An antibody aimed at this site on a post-transcriptional regulator from Bacillaceae faced a mixed chemical problem. The largely helical surface offered aromatic rings, aliphatic side chains and charged groups, so a binder had to cover greasy atoms without stranding polar ones away from water. Nothing here was measured: all structures and binding effects were computational predictions.

Target sequence: MKTNHPYDSFRQHVSPALQVKLDEIQFYGYGNVKEDEFWSFLTKKKWKKPKEDVKLFEIIEDIMAVKAGEYINYSTVEALRGSDLSISEEDMKSLFK

Starting antibody Fv: VH: QVQLQESGPGLVKPSETLSLTCTVSGFSMSDELLHWVRQAPGKGLEWLGVIIDSGYAKYNTPFTSRLTISVDTSKNQFSLKLSSVTAADTAVYYCARMNEGYFDHWGQGTLVTVSS VL: EIVLTQSPDFQSVTPKEKVTITCRASQSVGIIVHWYQQKPDQSPKLLIKHTSELASGIPSRFSGSGSGTDFTLTINSLEAEDAATYYCQQSYSFPLTFGQGTKLEIK

Modelled complex:
Amino acid sequence: MKTNHPYDSFRQHVSPALQVKLDEIQFYGYGNVKEDEFWSFLTKKKWKKPKEDVKLFEIIEDIMAVKAGEYINYSTVEALRGSDLSISEEDMKSLFK
Amino acid sequence: QVQLQESGPGLVKPSETLSLTCTVSGFSMSDELLHWVRQAPGKGLEWLGVIIDSGYAKYNTPFTSRLTISVDTSKNQFSLKLSSVTAADTAVYYCARMNEGYFDHWGQGTLVTVSS
Amino acid sequence: EIVLTQSPDFQSVTPKEKVTITCRASQSVGIIVHWYQQKPDQSPKLLIKHTSELASGIPSRFSGSGSGTDFTLTINSLEAEDAATYYCQQSYSFPLTFGQGTKLEIK
């Protein structure tokens, strides 16, 4: 899912830092983590209040400071939250039968 | 300071419903993973389930038919109801917060005895 | 469901000796294993997170290692206050599970 975030224009420039962090998370054994999902974590959790004059090195520092467990906690909450919101039309119909 | 505290009746009759509340303070319930864990006397720890602030809960398989976990964010509380209890449900019940997959804070625990 | 089997169930130990407790998972859990200490009438206390990271305030005589299915908690020089029951826990997948516990007593 793409974000509409002020830092989106930096994403290509910080790709190496993103990959380092993705490799770290995968080392924990949680399987393959998609860059889009990790970027969404950054924009929704870490950068709720973006700076107008942010510098590239500040974005890289934020990415590198993320702990793998922090992302996994967020991902678990979002999976539960999405499951609650993702009731199919057929499941809804069966509830009302 | 993060705190969790269990409350509720310490004695429950067989076939009735065990009902406990965990009151939290020192953190927002938003985006938190809040759990119930129990321990029968002299036995190990048993995970019961987890809830998030939206009210979605996930339960350990043996409890899916009897266990309900609920949340009231306006009161900073989440609750446990276990129906049709037997002596096997006698345990210390803990509420706990999970962070990064581990339980970083636990309530003090409350003993619930199921007895006639 | 991922079963965690600890060994030994019970160990009587002399102070200052090295103690090793193992936790074997029924399938791979990566490094997503945590260790707790529980003293009588107390809540569990986090010792080690993610296999080898010491929790805040935990003495350096505690250490952890392992990956995949085999994990170890080590107490390098046992102290009297370490008499307790120790549990491993996995959070690789739901349902969350604990080992059956290892009780340490002082000789």

HC and LC mark the binder's heavy and light chains, each numbered sequentially rather than by an antibody scheme. Each variant was built on the baseline, meaning the best design up to that point.

The first replacement was HC p.Met98Asn, in CDR-H3, where methionine had only grazed the target's Asn73. Predicted affinity held steady, and the baseline was kept. Asparagine made the same faint contact, suggesting that neither side chain contributed much.

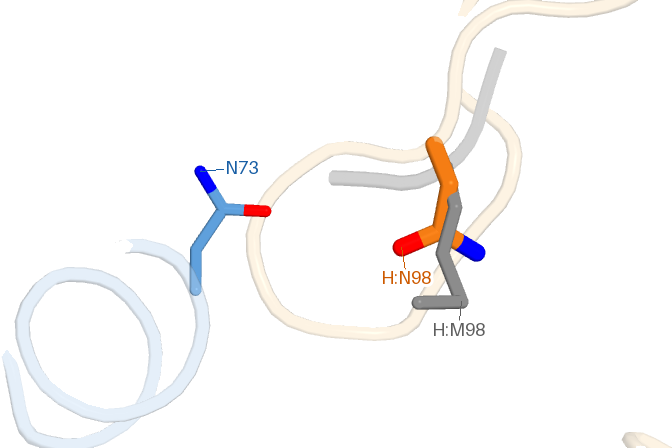
HC p.Met98Asn beside target Asn73, with the old side chain in gray, the new one in orange and the target in blue. In every panel, a dashed line is a polar contact in that particular model; the text follows the consensus of the predictions, so the two can differ.

In CDR-L1, LC p.Gly30Arg replaced a glycine that had brushed target Tyr28 and Gly29. Computed binding was flat against the baseline, so glycine stayed. Arginine lay against target Gly29 and hydrogen-bonded to its backbone, but the cost of ordering a long, flexible side chain may have cancelled that gain.

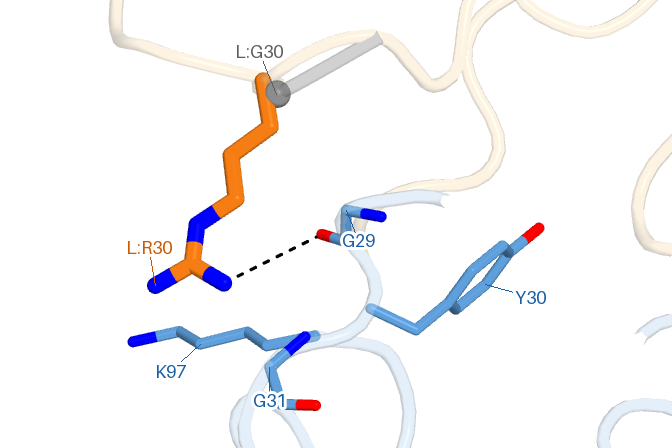
LC p.Gly30Arg near target Gly29, Tyr30, Gly31 and Lys97, with the old binder overlaid on the new pose.

HC p.Leu33Phe enlarged a CDR-H1 leucine that had rested on target Thr76 and Val77. This variant was predicted to be a much weaker binder and was dropped. It could not be placed reliably on the target, leaving its contacts unknown. A rigid ring may have been too bulky to sit against the helix.

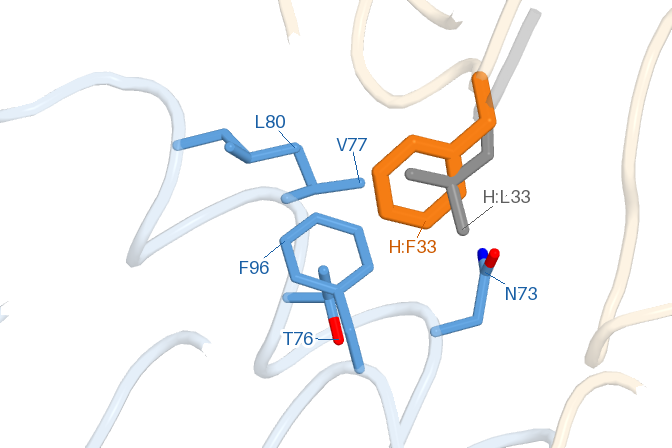
HC p.Leu33Phe with target Asn73, Thr76, Val77, Leu80 and Phe96.

HC p.Leu33Val shortened the same leucine over target Thr76 and Val77. Modelled binding was impaired, though less severely, and leucine was retained. Again no trustworthy pose emerged. With both a larger and a smaller hydrophobic residue doing worse, leucine's particular reach and shape probably mattered.

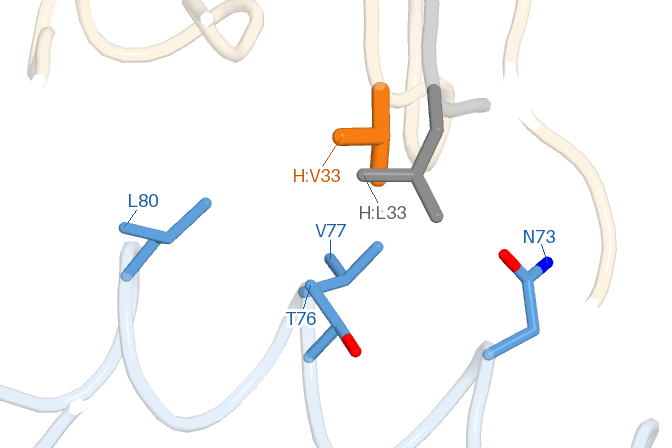
HC p.Leu33Val with target Asn73, Thr76, Val77 and Leu80.

In CDR-L3, LC p.Ser91Met replaced a serine in marginal contact with target Tyr30. Binding was expected to persist unchanged, and the baseline stood. Methionine just reached target Thr76, while the hydrogen bond from LC Glu53 to target Tyr28 disappeared. The longer side chain seemed to be accommodated without finding useful packing.

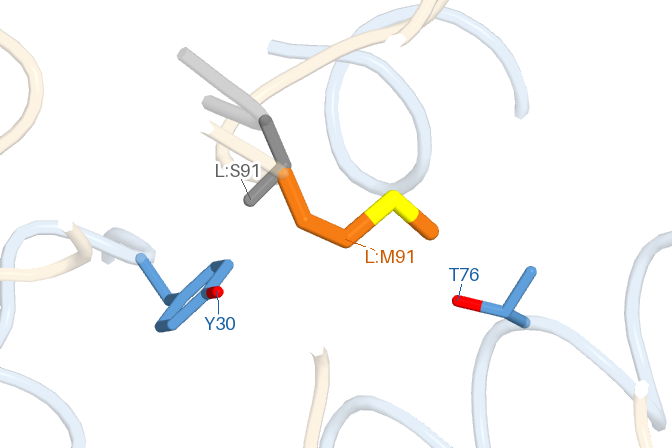
LC p.Ser91Met with target Tyr30 and Thr76.

HC p.Tyr56Thr changed a CDR-H2 tyrosine that had leaned on target Leu80. With threonine in the sequence, predicted affinity was higher, and this variant became the baseline. Threonine packed against the same leucine, so the contacts alone did not explain the gain. Perhaps a compact side chain fitted beside the helix more easily than a large ring.

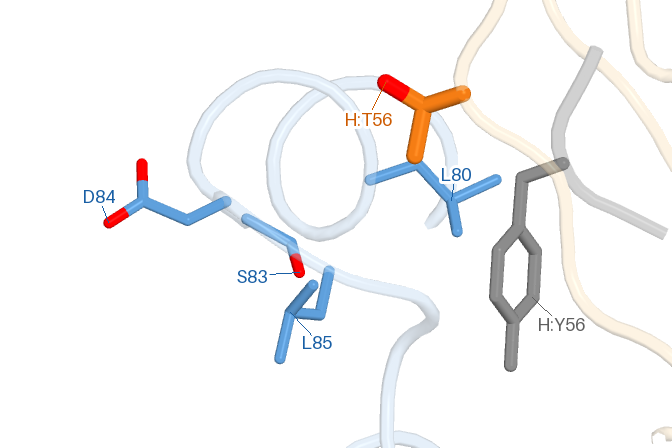
HC p.Tyr56Thr with target Leu80, Ser83, Asp84 and Leu85.

LC p.Ser93Asp put a negative charge in CDR-L3, where serine had skimmed target Lys93 and Phe96. Computed affinity stayed level, and the replacement was not kept. Aspartate formed no lasting contact with the target, even with that lysine, and probably remained surrounded by water.

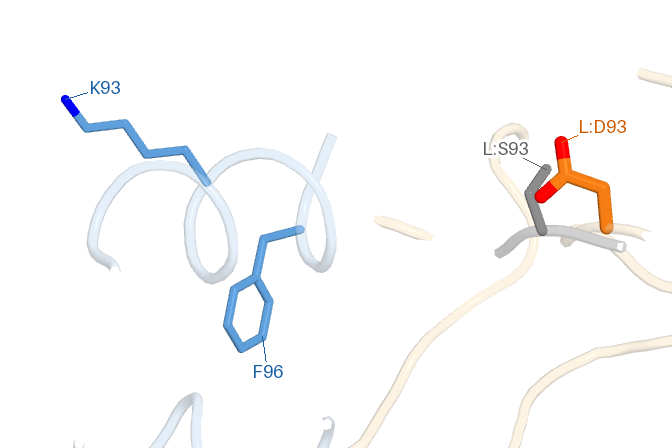
LC p.Ser93Asp with target Lys93 and Phe96.

HC p.Gly101Ser added a small polar side chain in CDR-H3, where glycine had made no consistent contact with the target. Predicted binding rose sharply, and serine joined HC Thr56 in the baseline. It hydrogen-bonded to target Tyr30, and its backbone bonded to target Asn73. Meanwhile, HC Glu100 stopped packing against target Glu70, and a close approach of like charges between LC Lys49 and target Lys67 disappeared. The new hydrogen bonds were the likeliest source of the gain, since they tied the loop to both the target's aromatic patch and its helix.

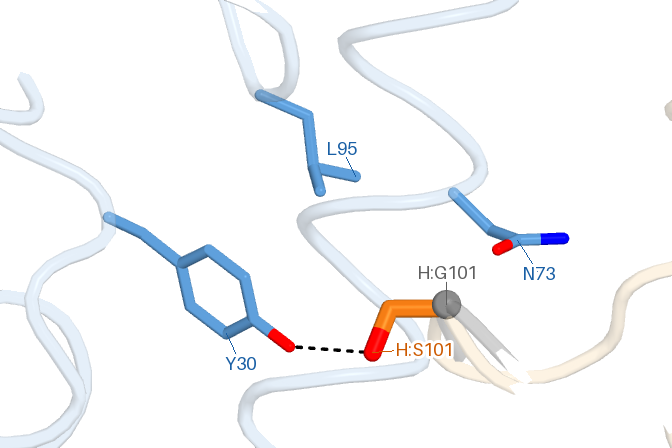
HC p.Gly101Ser with target Tyr30, Asn73 and Leu95.

LC p.Ile31Leu altered a CDR-L1 isoleucine that had covered target Phe27 and Tyr28 and shared a backbone-to-backbone hydrogen bond with the latter. The variant was modelled as the stronger binder and became the baseline. Leucine kept those interactions, while LC His50 gained packing with target Tyr30 and LC Tyr92 lost its packing with target Gly29. Moving the side chain's branch one carbon outward may have let the light chain settle better against the rings.

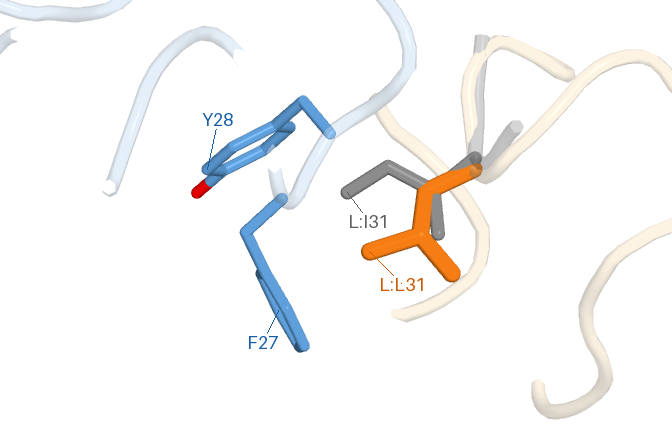
LC p.Ile31Leu with target Phe27 and Tyr28.

LC p.Ser91Leu revisited a CDR-L3 serine that by now had no persistent target contact. Predicted binding was badly impaired, so serine stayed. Leucine merely grazed target Phe96, which did not account for the loss. Its branched side chain may have crowded a space to which flexible methionine could adapt, although methionine had been tried on an earlier baseline.

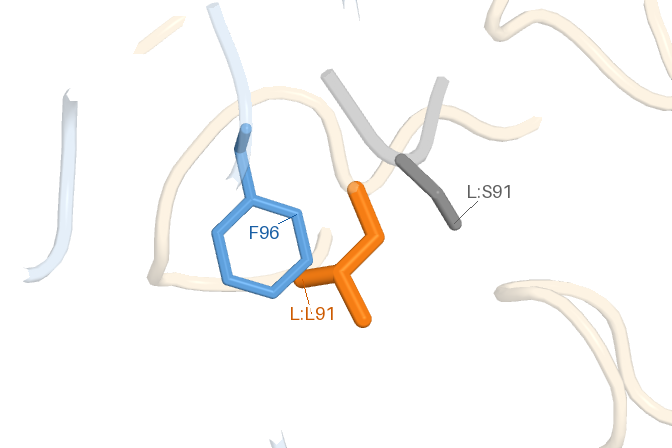
LC p.Ser91Leu with target Phe96.

LC p.Ile32Arg introduced a charge in CDR-L1, where isoleucine had nestled against target Tyr28, Gly29 and Tyr30. Binding was expected to weaken greatly, and the variant was discarded. Of those partners, arginine kept only Tyr30. Its long, charged side chain was presumably a poor substitute for a compact nonpolar surface, and costly to shield from water.

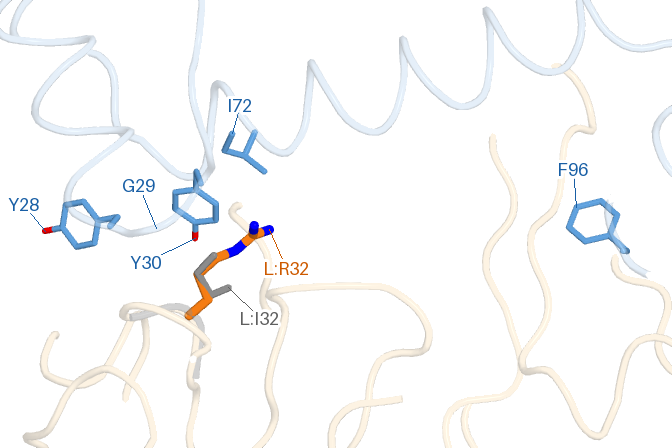
LC p.Ile32Arg with target Tyr28, Gly29, Tyr30, Ile72 and Phe96.

Next door, LC p.Leu31Thr replaced the leucine that had packed against target Phe27 and Tyr28 and bonded to the Tyr28 backbone. With threonine in place, computed affinity was far lower, and leucine remained. Only a glancing contact with target Tyr28 survived, without the backbone bond. LC Ile32 also lost its packing with target Tyr28 and Gly29, as did HC Ser101 with target Tyr30. Smaller and more polar than either leucine or isoleucine, threonine apparently could not hold this region in place.

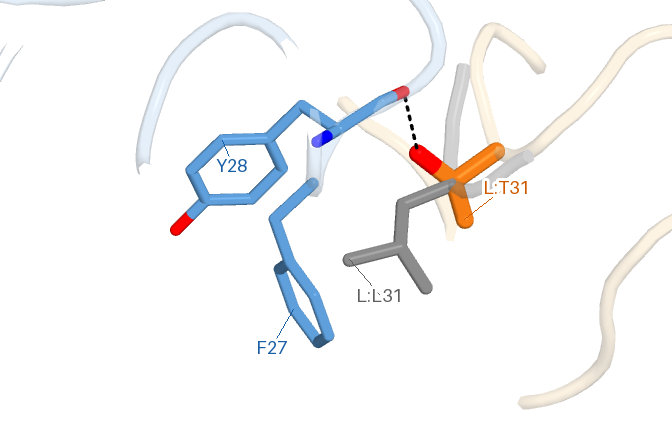
LC p.Leu31Thr with target Phe27 and Tyr28.

In CDR-H2, HC p.Ile52Thr changed an isoleucine that had spanned target Val77, Leu80 and Arg81. Predicted affinity barely moved, leaving the baseline as it was. Threonine still packed against target Val77 and Leu80 but no longer Arg81, while HC Asp31 gained a salt bridge to target Lys48. The gain and loss may have offset each other.

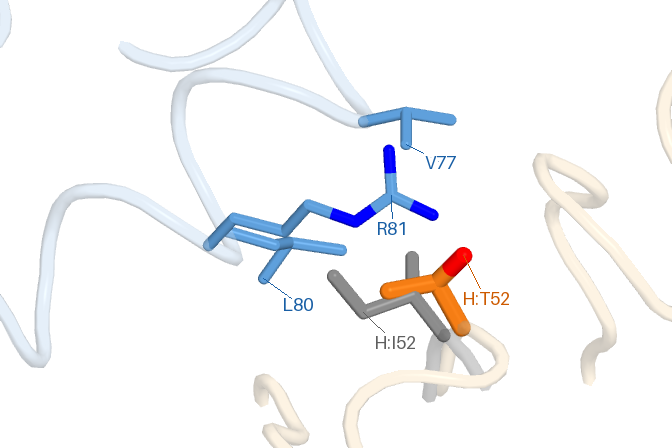
HC p.Ile52Thr with target Val77, Leu80 and Arg81.

HC p.Asp53Phe replaced the neighbouring aspartate, which had formed a salt bridge with target Arg81. Modelled binding fell steeply against the baseline, and aspartate was kept. Phenylalanine hardly met the arginine. A ring can stack on arginine in principle, but here it seemed to offer little in return for the lost charge pair.

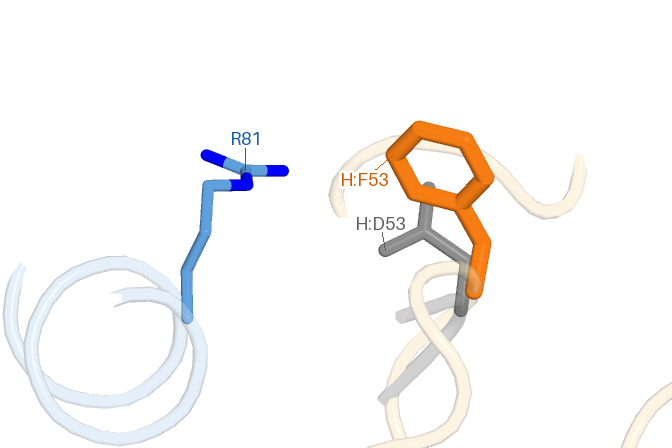
HC p.Asp53Phe with target Arg81.

HC p.Thr56Tyr restored the original CDR-H2 residue where threonine had sat against target Leu80. The variant was predicted to be the weaker binder, so threonine stayed. Tyrosine again packed against that leucine, but LC Ile32 lost its packing with target Tyr28. The preference for threonine thus held in two backgrounds, possibly because the larger ring shifted how the whole antibody sat.

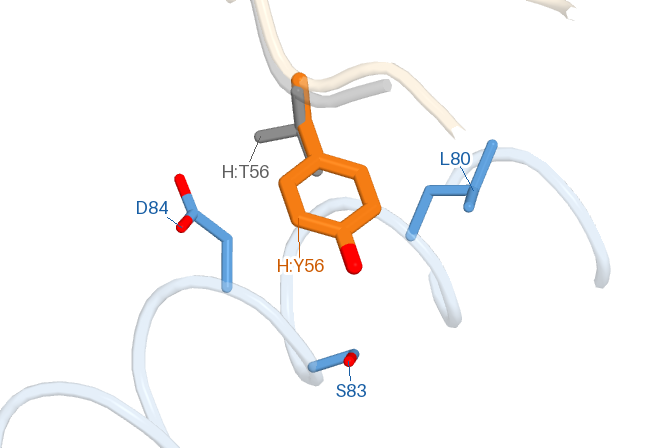
HC p.Thr56Tyr with target Leu80, Ser83 and Asp84.

The best design overall was HC p.Tyr56Thr + HC p.Gly101Ser + LC p.Ile31Leu. It had a confidently modelled interface and was predicted to bind far better than the start. Like charges still lay close in that model, with HC Asp31 near target Glu78 and LC Lys49 again near target Lys67.

Final sequence: VH: QVQLQESGPGLVKPSETLSLTCTVSGFSMSDELLHWVRQAPGKGLEWLGVIIDSGTAKYNTPFTSRLTISVDTSKNQFSLKLSSVTAADTAVYYCARMNESYFDHWGQGTLVTVSS VL: EIVLTQSPDFQSVTPKEKVTITCRASQSVGLIVHWYQQKPDQSPKLLIKHTSELASGIPSRFSGSGSGTDFTLTINSLEAEDAATYYCQQSYSFPLTFGQGTKLEIK

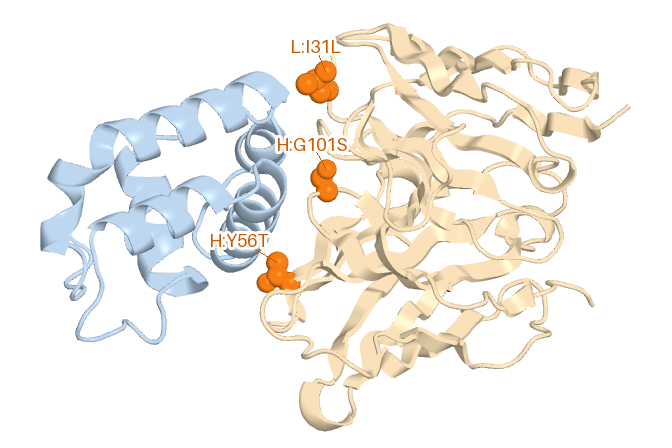
The whole final complex, with the target in pale blue, the binder in pale orange and the side chains that differ from the start as orange spheres.

At the target's aromatic patch, from Phe27 to Tyr30, the predictions favored aliphatic cover from LC Leu31 and Ile32, together with a small hydrogen-bonding residue, HC Ser101, linking target Tyr30 and Asn73. Along the target helix from Thr76 to Arg81, they favored the medium-sized hydrophobic HC Leu33, the compact HC Thr56 and the acidic HC Asp53, paired with the arginine. HC positions 52 and 98 and LC positions 30 and 93 each tolerated the one replacement tried, without benefit.

The predictions argued against arginine at LC 32, a short polar residue at LC 31, leucine at LC 91, resizing HC 33, and aromatic rings at HC 53 or 56. Overall, they favored closely fitted nonpolar side chains and well-partnered polar groups over added bulk.